# Side-chain substitutions in a nanobody against a VRR-NUC domain

## The covered surface

The nanobody covers a helical surface of a VRR-NUC domain-containing protein from Bacillota. This surface comprises the N-terminal helix and part of a later helix, with nonpolar side chains set among charged ones. All structures and effects on binding described here come from computational prediction, with no laboratory measurement behind them.

Target sequence: MNEKMIEARLRDGVKALGGVAYKWVSPGNAGVPDRVVALPGGAVHFIELKREGGKPTRMQKAQIARLRALGADCAVVYGLAGVESYLKIAREVVQHGISTARLPEILH

Starting nanobody: QVQLVESGGGLVQAGGSLRLSCAASGFTDDDLYTYWYRQAPGKEREWVAAIDSIEFDTEYADSVKGRFTISRDNAKNTVYLQMNSLKPEDTAVYYCYVSSDGPYWGQGTQVTVSA

Backbone model:
Amino acid sequence: MNEKMIEARLRDGVKALGGVAYKWVSPGNAGVPDRVVALPGGAVHFIELKREGGKPTRMQKAQIARLRALGADCAVVYGLAGVESYLKIAREVVQHGISTARLPEILH
Amino acid sequence: QVQLVESGGGLVQAGGSLRLSCAASGFTDDDLYTYWYRQAPGKEREWVAAIDSIEFDTEYADSVKGRFTISRDNAKNTVYLQMNSLKPEDTAVYYCYVSSDGPYWGQGTQVTVSA
């Protein structure tokens, strides 16, 4: 699968919910999640996009673990199916406000 | 003006085949990502398959993998969904969706699979 198709679907879906999905780059900090999603109502989600069968690198795992330990919502999202699963959660967050349940760490 | 027109839906018996078409016009970008979605009555719209216009990379939902094939004819600016071994649970309105400078949806074509 082309990662651009996965990225395009995420961006479009978040935009349809009234949010924004920015590519995130942190110079000098390898392995930060690919995207930062901001939603109406103030929710912020860190999203690492992977092809089906892909895995986070060691550096990506470390950054994800650090963000989650600080209480941030951070998920690894696999393929277009994972993006559709994420968009269902994001829609609920927009419709019902910020959930007390954490974003699942892994979405397929 | 951007337009997407789906066609090829219909009534078919289980085990049968249909070929859906999504004809696109008015797009100015070369990088087009085309997706098929479907929506059964009372259910949320679900993703089925995807193809890009440059590398022709394809992807399928698990529920259709091995039965459906997505393809693209750049000369006709048309994407096809070949649906084989159809099951009653494939009954839905099928939507073409194109990502370009934003999301574009077709009007949908009905597929009905009888037992």

Residues are numbered sequentially along each chain, without an antibody numbering scheme. Initially, nanobody Tyr33 and Tyr35 in CDR1 lie along the target's N-terminal helix. CDR2 meets the start of that helix, CDR3 meets target Asp12, and framework residues Tyr37 and Trp47 reach target Glu84 on the later helix.

Every substitution is in the nanobody. Each mutant is built from and compared with the parent, meaning the best design up to that point.

## The central face and its flanks

Tyr35Glu, in CDR1, is predicted to be strongly deleterious. The parent's tyrosine donates a hydrogen bond to the backbone of target Met5 and rests against Arg9 and Leu80, whereas the mutant cannot be placed reliably on the target. Glutamate might seem a good partner for the arginine, but it probably cannot replace the ring's reach and packing surface.

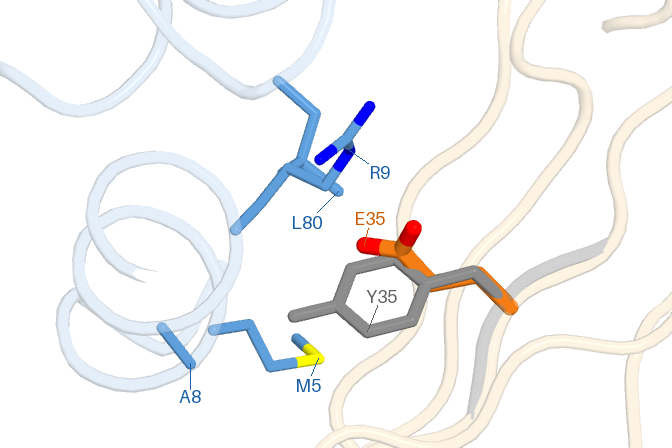
Tyr35Glu overlaid on the parent's pose, with the old side chain in gray, the new one in orange and target Met5, Ala8, Arg9 and Leu80 in blue. Throughout, dashed lines are the polar contacts of just the one model drawn; the text follows the consensus of the predictions, so the two can differ.

Glu59Leu, in CDR2, gives a predicted gain. The glutamate lies against target Met1, while the leucine contacts Asn2, Met5 and Leu80, a largely nonpolar patch that plausibly favors a hydrocarbon over a carboxylate. Nearby, nanobody Glu55 and Asp57 acquire hydrogen bonds to the target's Met1 backbone, and Asp57 leaves Asn2. This mutant becomes the parent.

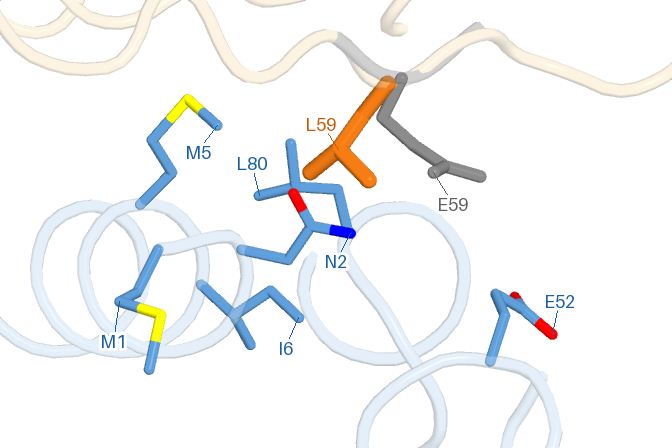
Glu59Leu among target Met1, Asn2, Met5, Ile6 and Leu80.

Ser99Thr/Pro103Asn, both in CDR3, is far inferior by the score. In the parent, Ser99 hydrogen-bonds to target Arg11 and Asp12, and Pro103 sits against Asp12. The mutant has no dependable binding geometry. Threonine may crowd the serine's site, or losing proline may loosen the loop, but the two effects cannot be separated.

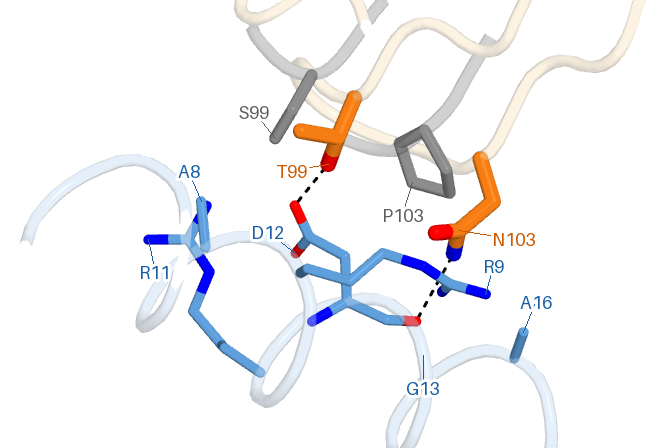
Ser99Thr/Pro103Asn near target Arg11, Asp12, Gly13 and Ala16.

Tyr35Gly/Ala50Ile produces a large predicted loss, and the model does not settle on a complex. Glycine removes the tyrosine's hydrogen bond and packing, while isoleucine enlarges a CDR2 residue that only grazes target Met5 and Leu80. The added bulk does not make up for the missing ring, and may be a liability of its own.

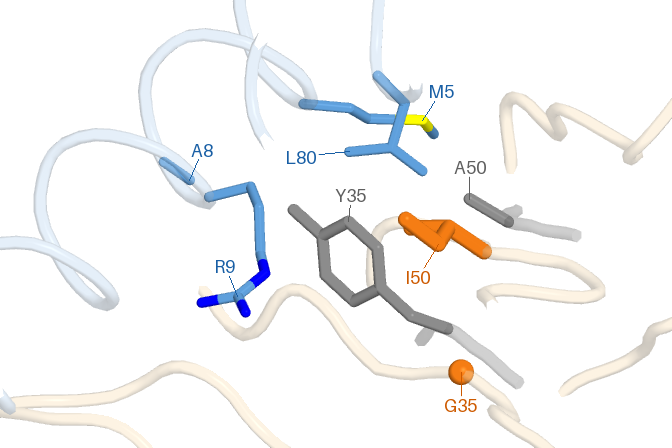
Tyr35Gly/Ala50Ile beside target Met5, Ala8, Arg9 and Leu80.

Glu55Ala/Ser99Thr is predicted to be deleterious, also with an uncertain placement. Alanine cannot make the hydrogen bond from Glu55 in CDR2 to the target's Met1 backbone, and threonine adds a methyl group where Ser99 meets Arg11 and Asp12. Ser99Thr has now accompanied two losses, which casts suspicion on it without isolating its effect.

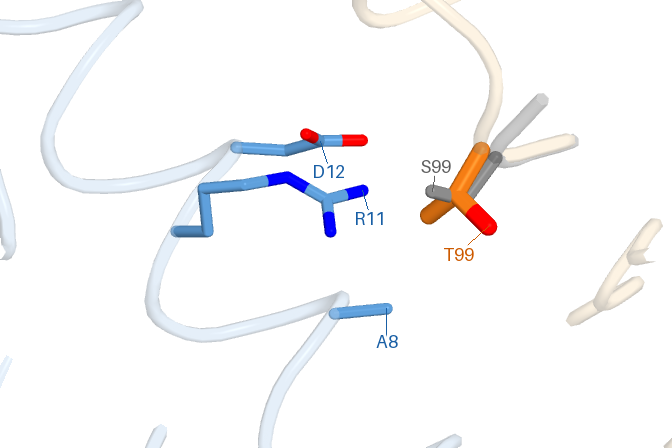
The Ser99Thr substitution next to target Ala8, Arg11 and Asp12.

## The CDR3 and CDR1 rims

Gly102Phe, in CDR3, is superior by the score and is carried forward. The glycine has only a glancing contact with target Asp12, and the phenylalanine has no persistent target contact at all. The contacts therefore do not explain the gain, although replacing a flexible glycine could restrict the shapes available to the loop.

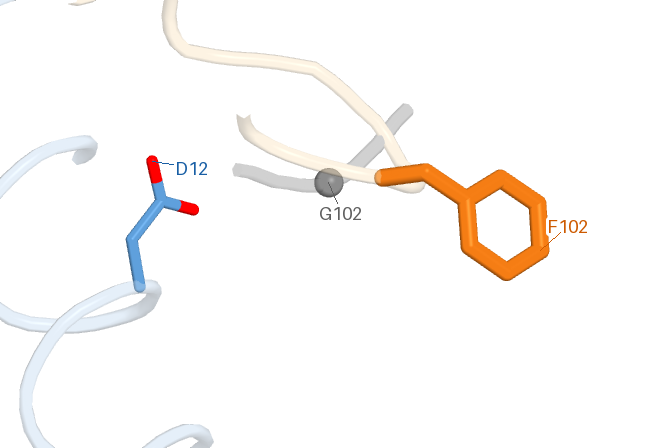
Gly102Phe with target Asp12.

Asp31Glu, in CDR1, is predicted to be neutral, and the parent is retained. Aspartate forms a salt bridge with target Lys4, which the longer glutamate merely brushes. This particular ion pair seems to contribute little, as is common at an exposed rim where water competes for both charges.

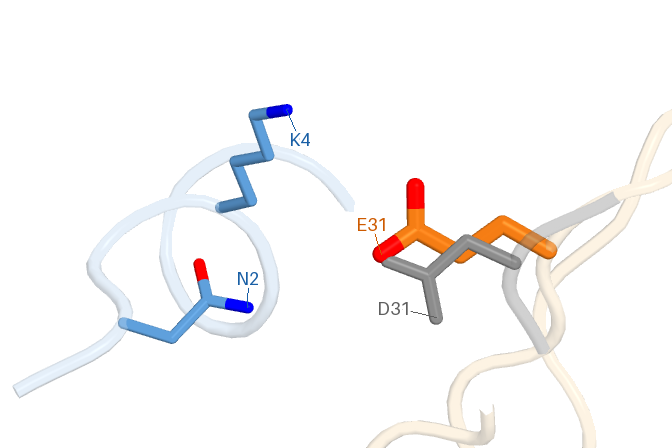
Asp31Glu near target Asn2 and Lys4.

Tyr97Met/Pro103Ala, both in CDR3, yields a large predicted gain and becomes the parent. Tyr97 lies against target Asp12 and hydrogen-bonds to it, whereas methionine makes only light contact with Asp12 and Ala16. Position 103 moves from Asp12 to Lys15.

The nanobody also shifts on the target. Its Tyr35 gives up target Met5 and Leu80, hydrogen-bonds to the Ala8 backbone and to Asp12, and packs against Asp12. A reasonable inference is that the smaller CDR3 side chains let Tyr35 take over the aspartate, but neither substitution can be credited individually.

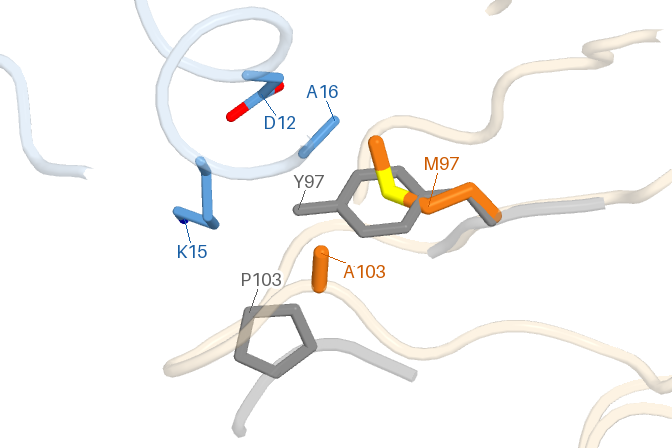
Tyr97Met/Pro103Ala at target Asp12, Lys15 and Ala16, with the old nanobody overlaid on the new pose.

## CDR1 and the adjoining CDR2 face

Tyr33Trp is predicted to be highly deleterious. Tyrosine spans target Met5, Ala8 and Arg11, while tryptophan reaches only the first two. Elsewhere, nanobody Tyr35 and Tyr37 lose their contacts with target Arg9, and nanobody Asp52 leaves Met5. The larger ring appears to disturb the seating of its neighbors against the helix.

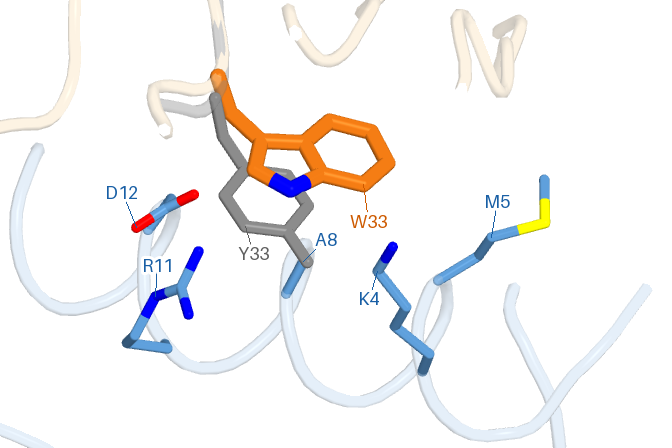
Tyr33Trp along target Lys4, Met5, Ala8, Arg11 and Asp12.

Tyr35Val brings a large predicted loss, with no well-defined complex. In this parent, the tyrosine lies against target Arg9 and Asp12 and hydrogen-bonds to both Asp12 and the Ala8 backbone. Valine is nonpolar and probably too short to stand in for any of these interactions.

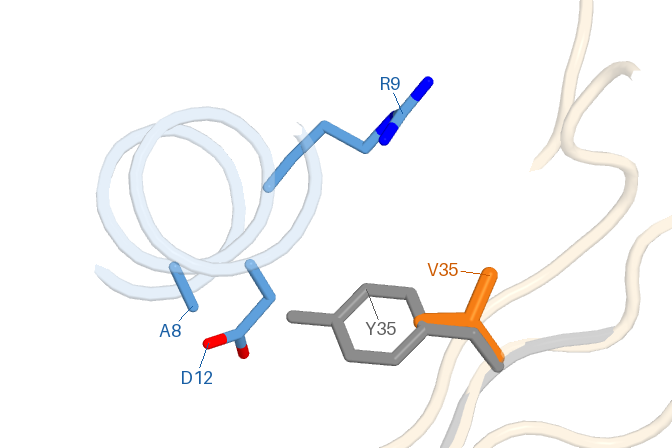
Tyr35Val superimposed on the parent's pose, with target Ala8, Arg9 and Asp12.

Leu32Gly, in CDR1, is inferior by the score. Neither residue maintains contact with the target, yet the salt bridge from nanobody Asp52 to target Lys4 disappears and one forms from nanobody Asp31 to target Arg11. The effect is presumably indirect, with leucine supporting the loop that positions the contacting residues.

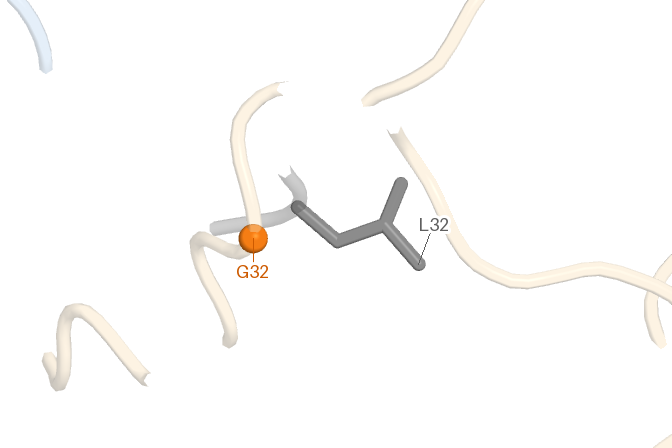
Leu32Gly, with no target residue close enough to be drawn.

Tyr35Phe is predicted to be severely deleterious and leaves the nanobody without a reliable placement. Phenylalanine keeps the ring and lacks only the hydroxyl, so this comparison points to the hydrogen bonds with target Asp12 and the Ala8 backbone. Taken with the glutamate and valine mutants, it suggests that the site needs a hydrogen-bonding group held at the full length of an aromatic ring.

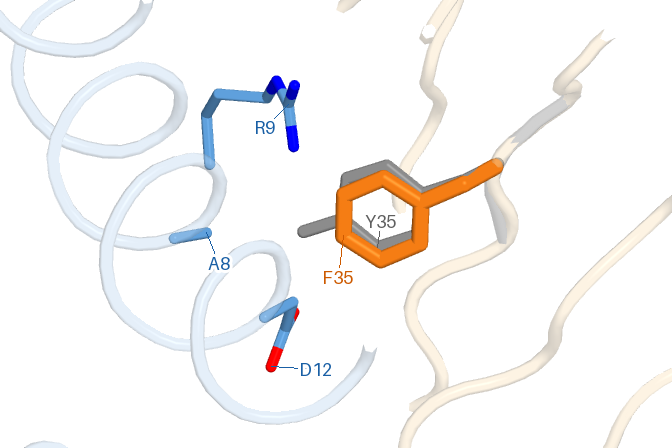
Tyr35Phe laid onto the parent's pose beside target Ala8, Arg9 and Asp12.

Leu59Glu, which restores the starting residue, causes a large predicted loss. Leucine now contacts target Asn2, Met5, Ile6 and Leu80. Glutamate keeps only Met5 and Leu80, and nanobody Asp52 also loses its contact with Met5. Leucine is thus favored both before and after the shift in pose, consistent with a nonpolar patch that accommodates charge poorly.

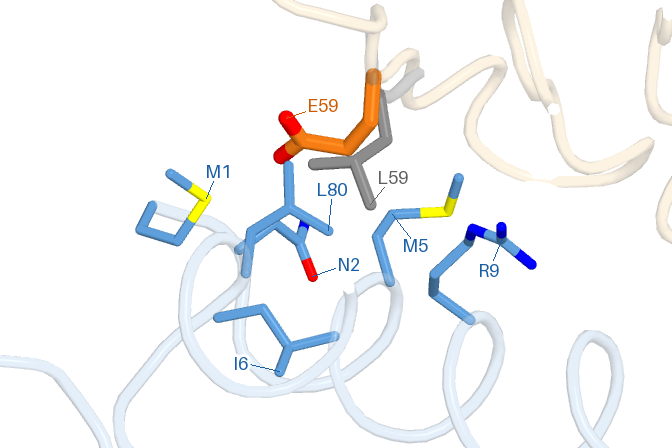
Leu59Glu facing target Asn2, Met5, Ile6, Arg9 and Leu80.

Tyr35Phe/Glu55Asp is far inferior by the score, and its position on the target is unresolved. The pair removes the Tyr35 hydroxyl and shortens an acid that forms a salt bridge with target Lys4 in the parent. Since Tyr35Phe alone suffices for a large predicted loss, this mutant says little about aspartate at position 55.

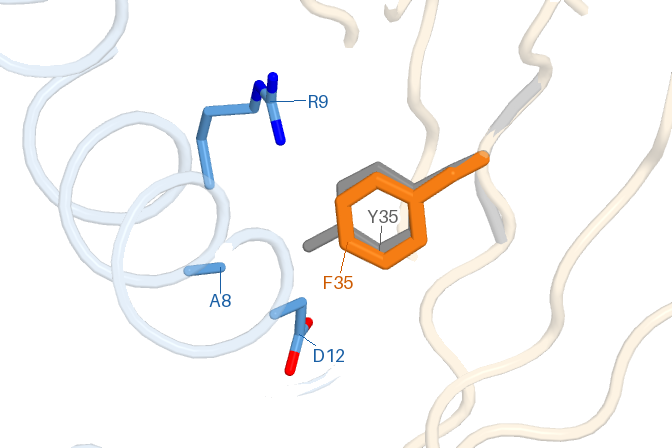
The Tyr35Phe substitution overlaid on the parent's pose, with target Ala8, Arg9 and Asp12.

## The edges around target Lys15 and Lys4

Ser99Phe is predicted to be strongly deleterious. Serine hydrogen-bonds to target Asp12 and Lys15, whereas phenylalanine offers only packing against these residues and Ala16. The nanobody moves, and its Tyr35 loses the interactions with target Ala8 and Asp12. New contacts from nanobody Tyr37 to target Glu84 and from nanobody Glu44 to target Lys88 do not compensate. Position 99 appears to suit a small polar side chain.

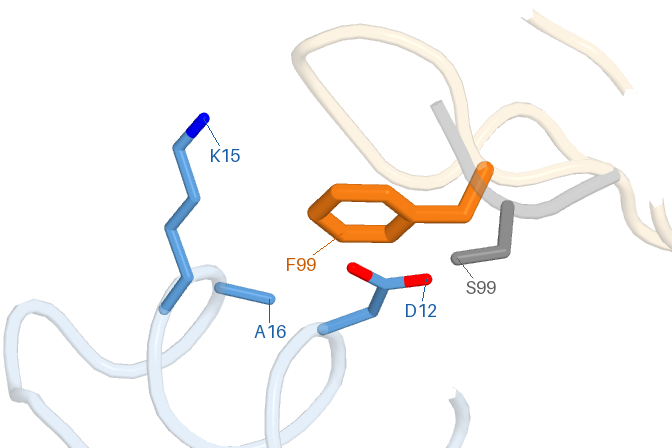
Ser99Phe against target Asp12, Lys15 and Ala16, with the old nanobody laid onto the new pose.

Asp57Asn, in CDR2, results in a large predicted loss, and no trustworthy complex emerges. The aspartate forms a salt bridge with target Lys4 and lies against Met5. Asparagine is almost the same size but neutral, which implicates the charge. Unlike the earlier ion pair from nanobody Asp31, this one seems important.

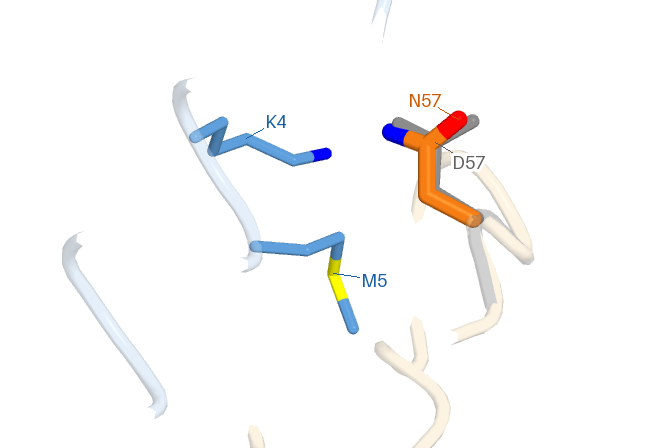
Asp57Asn superimposed on the parent's pose near target Lys4 and Met5.

Ser100Phe, in CDR3, is much inferior by the score, with no clear binding mode. Ser100 hydrogen-bonds to target Lys15 through its own backbone, which phenylalanine could do in principle. The contacts alone do not account for the loss, though a bulky side chain may reshape the loop.

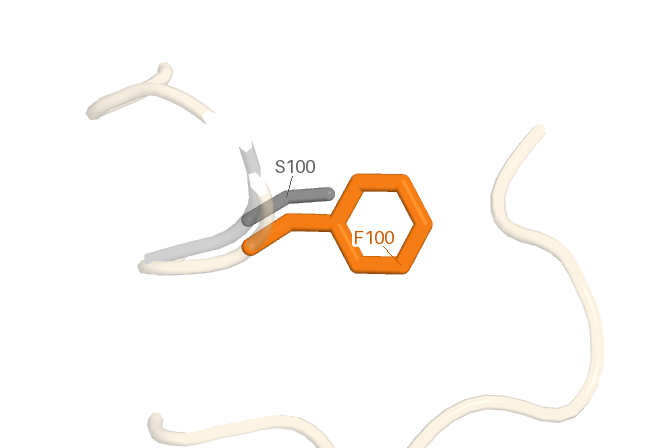
Ser100Phe overlaid on the parent's pose, with no target residue near enough to be shown.

Phe102Gln is predicted to be highly deleterious. Phenylalanine only skims target Lys15, and glutamine similarly skims Asp12 and Lys15, but the nanobody shifts. Its Tyr35 leaves target Ala8 and Asp12 and returns to the Met5 backbone and Leu80, while its Tyr37 hydrogen-bonds to target Glu84, much as in the starting design. Phenylalanine is thus favored over both glycine and glutamine, perhaps because it helps organize CDR3.

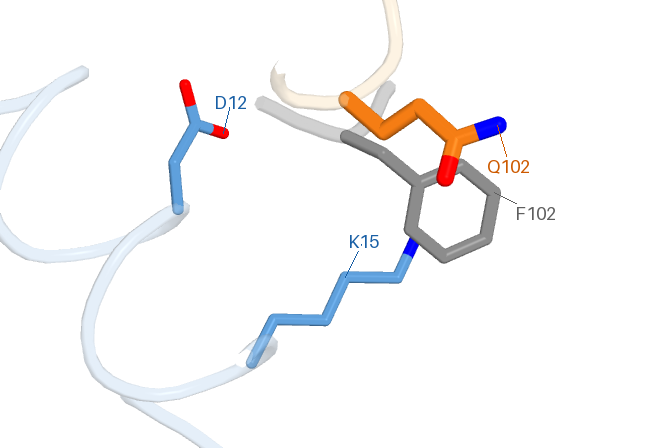
Phe102Gln near target Asp12 and Lys15, with the old nanobody overlaid on the new pose.

## The interface as a whole

The best design is Glu59Leu/Tyr97Met/Gly102Phe/Pro103Ala. It is far superior to the starting nanobody by the score, and its interface is predicted with confidence.

Final nanobody: QVQLVESGGGLVQAGGSLRLSCAASGFTDDDLYTYWYRQAPGKEREWVAAIDSIEFDTLYADSVKGRFTISRDNAKNTVYLQMNSLKPEDTAVYYCMVSSDFAYWGQGTQVTVSA

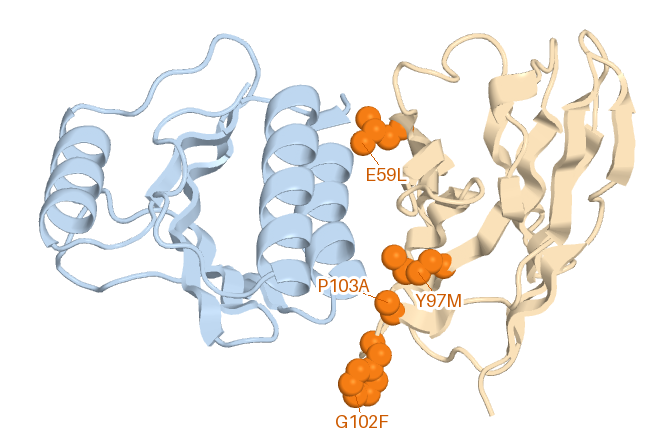
The final complex, with the target in pale blue, the nanobody in pale orange and side chains that differ from the start as orange spheres.

The predictions favor a binder anchored on the target's N-terminal helix by two tyrosines. Tyr35 supplies a ring against target Arg9 and a hydroxyl for Asp12 and the Ala8 backbone, and Tyr33 fits across Met5, Ala8 and Arg11. The target's Met5, Ile6 and Leu80 patch calls for an aliphatic residue such as Leu59. Target Lys4 is met by the acids Asp52, Glu55 and Asp57, with the clearest evidence for the charge at 57.

In CDR3, the predictions favor a small hydroxyl-bearing Ser99 between target Asp12 and Lys15, serine at 100, and Met97 paired with Ala103. Phe102 and, in CDR1, Leu32 are preferred despite making little or no direct contact. Framework contacts, none probed by substitution, complete the modelled interface: Tyr37 with target Arg9, Trp47 with Arg9, Leu80 and Glu84, Glu44 with Arg91 and Gln95, and Trp105 with Ala16.

The changes that the predictions disfavor are replacing Tyr35, even with phenylalanine, placing an acid at 59, neutralizing 57, introducing larger aromatic side chains at 33, 99 or 100, and giving up the hydrophobic residues at 32 and 102.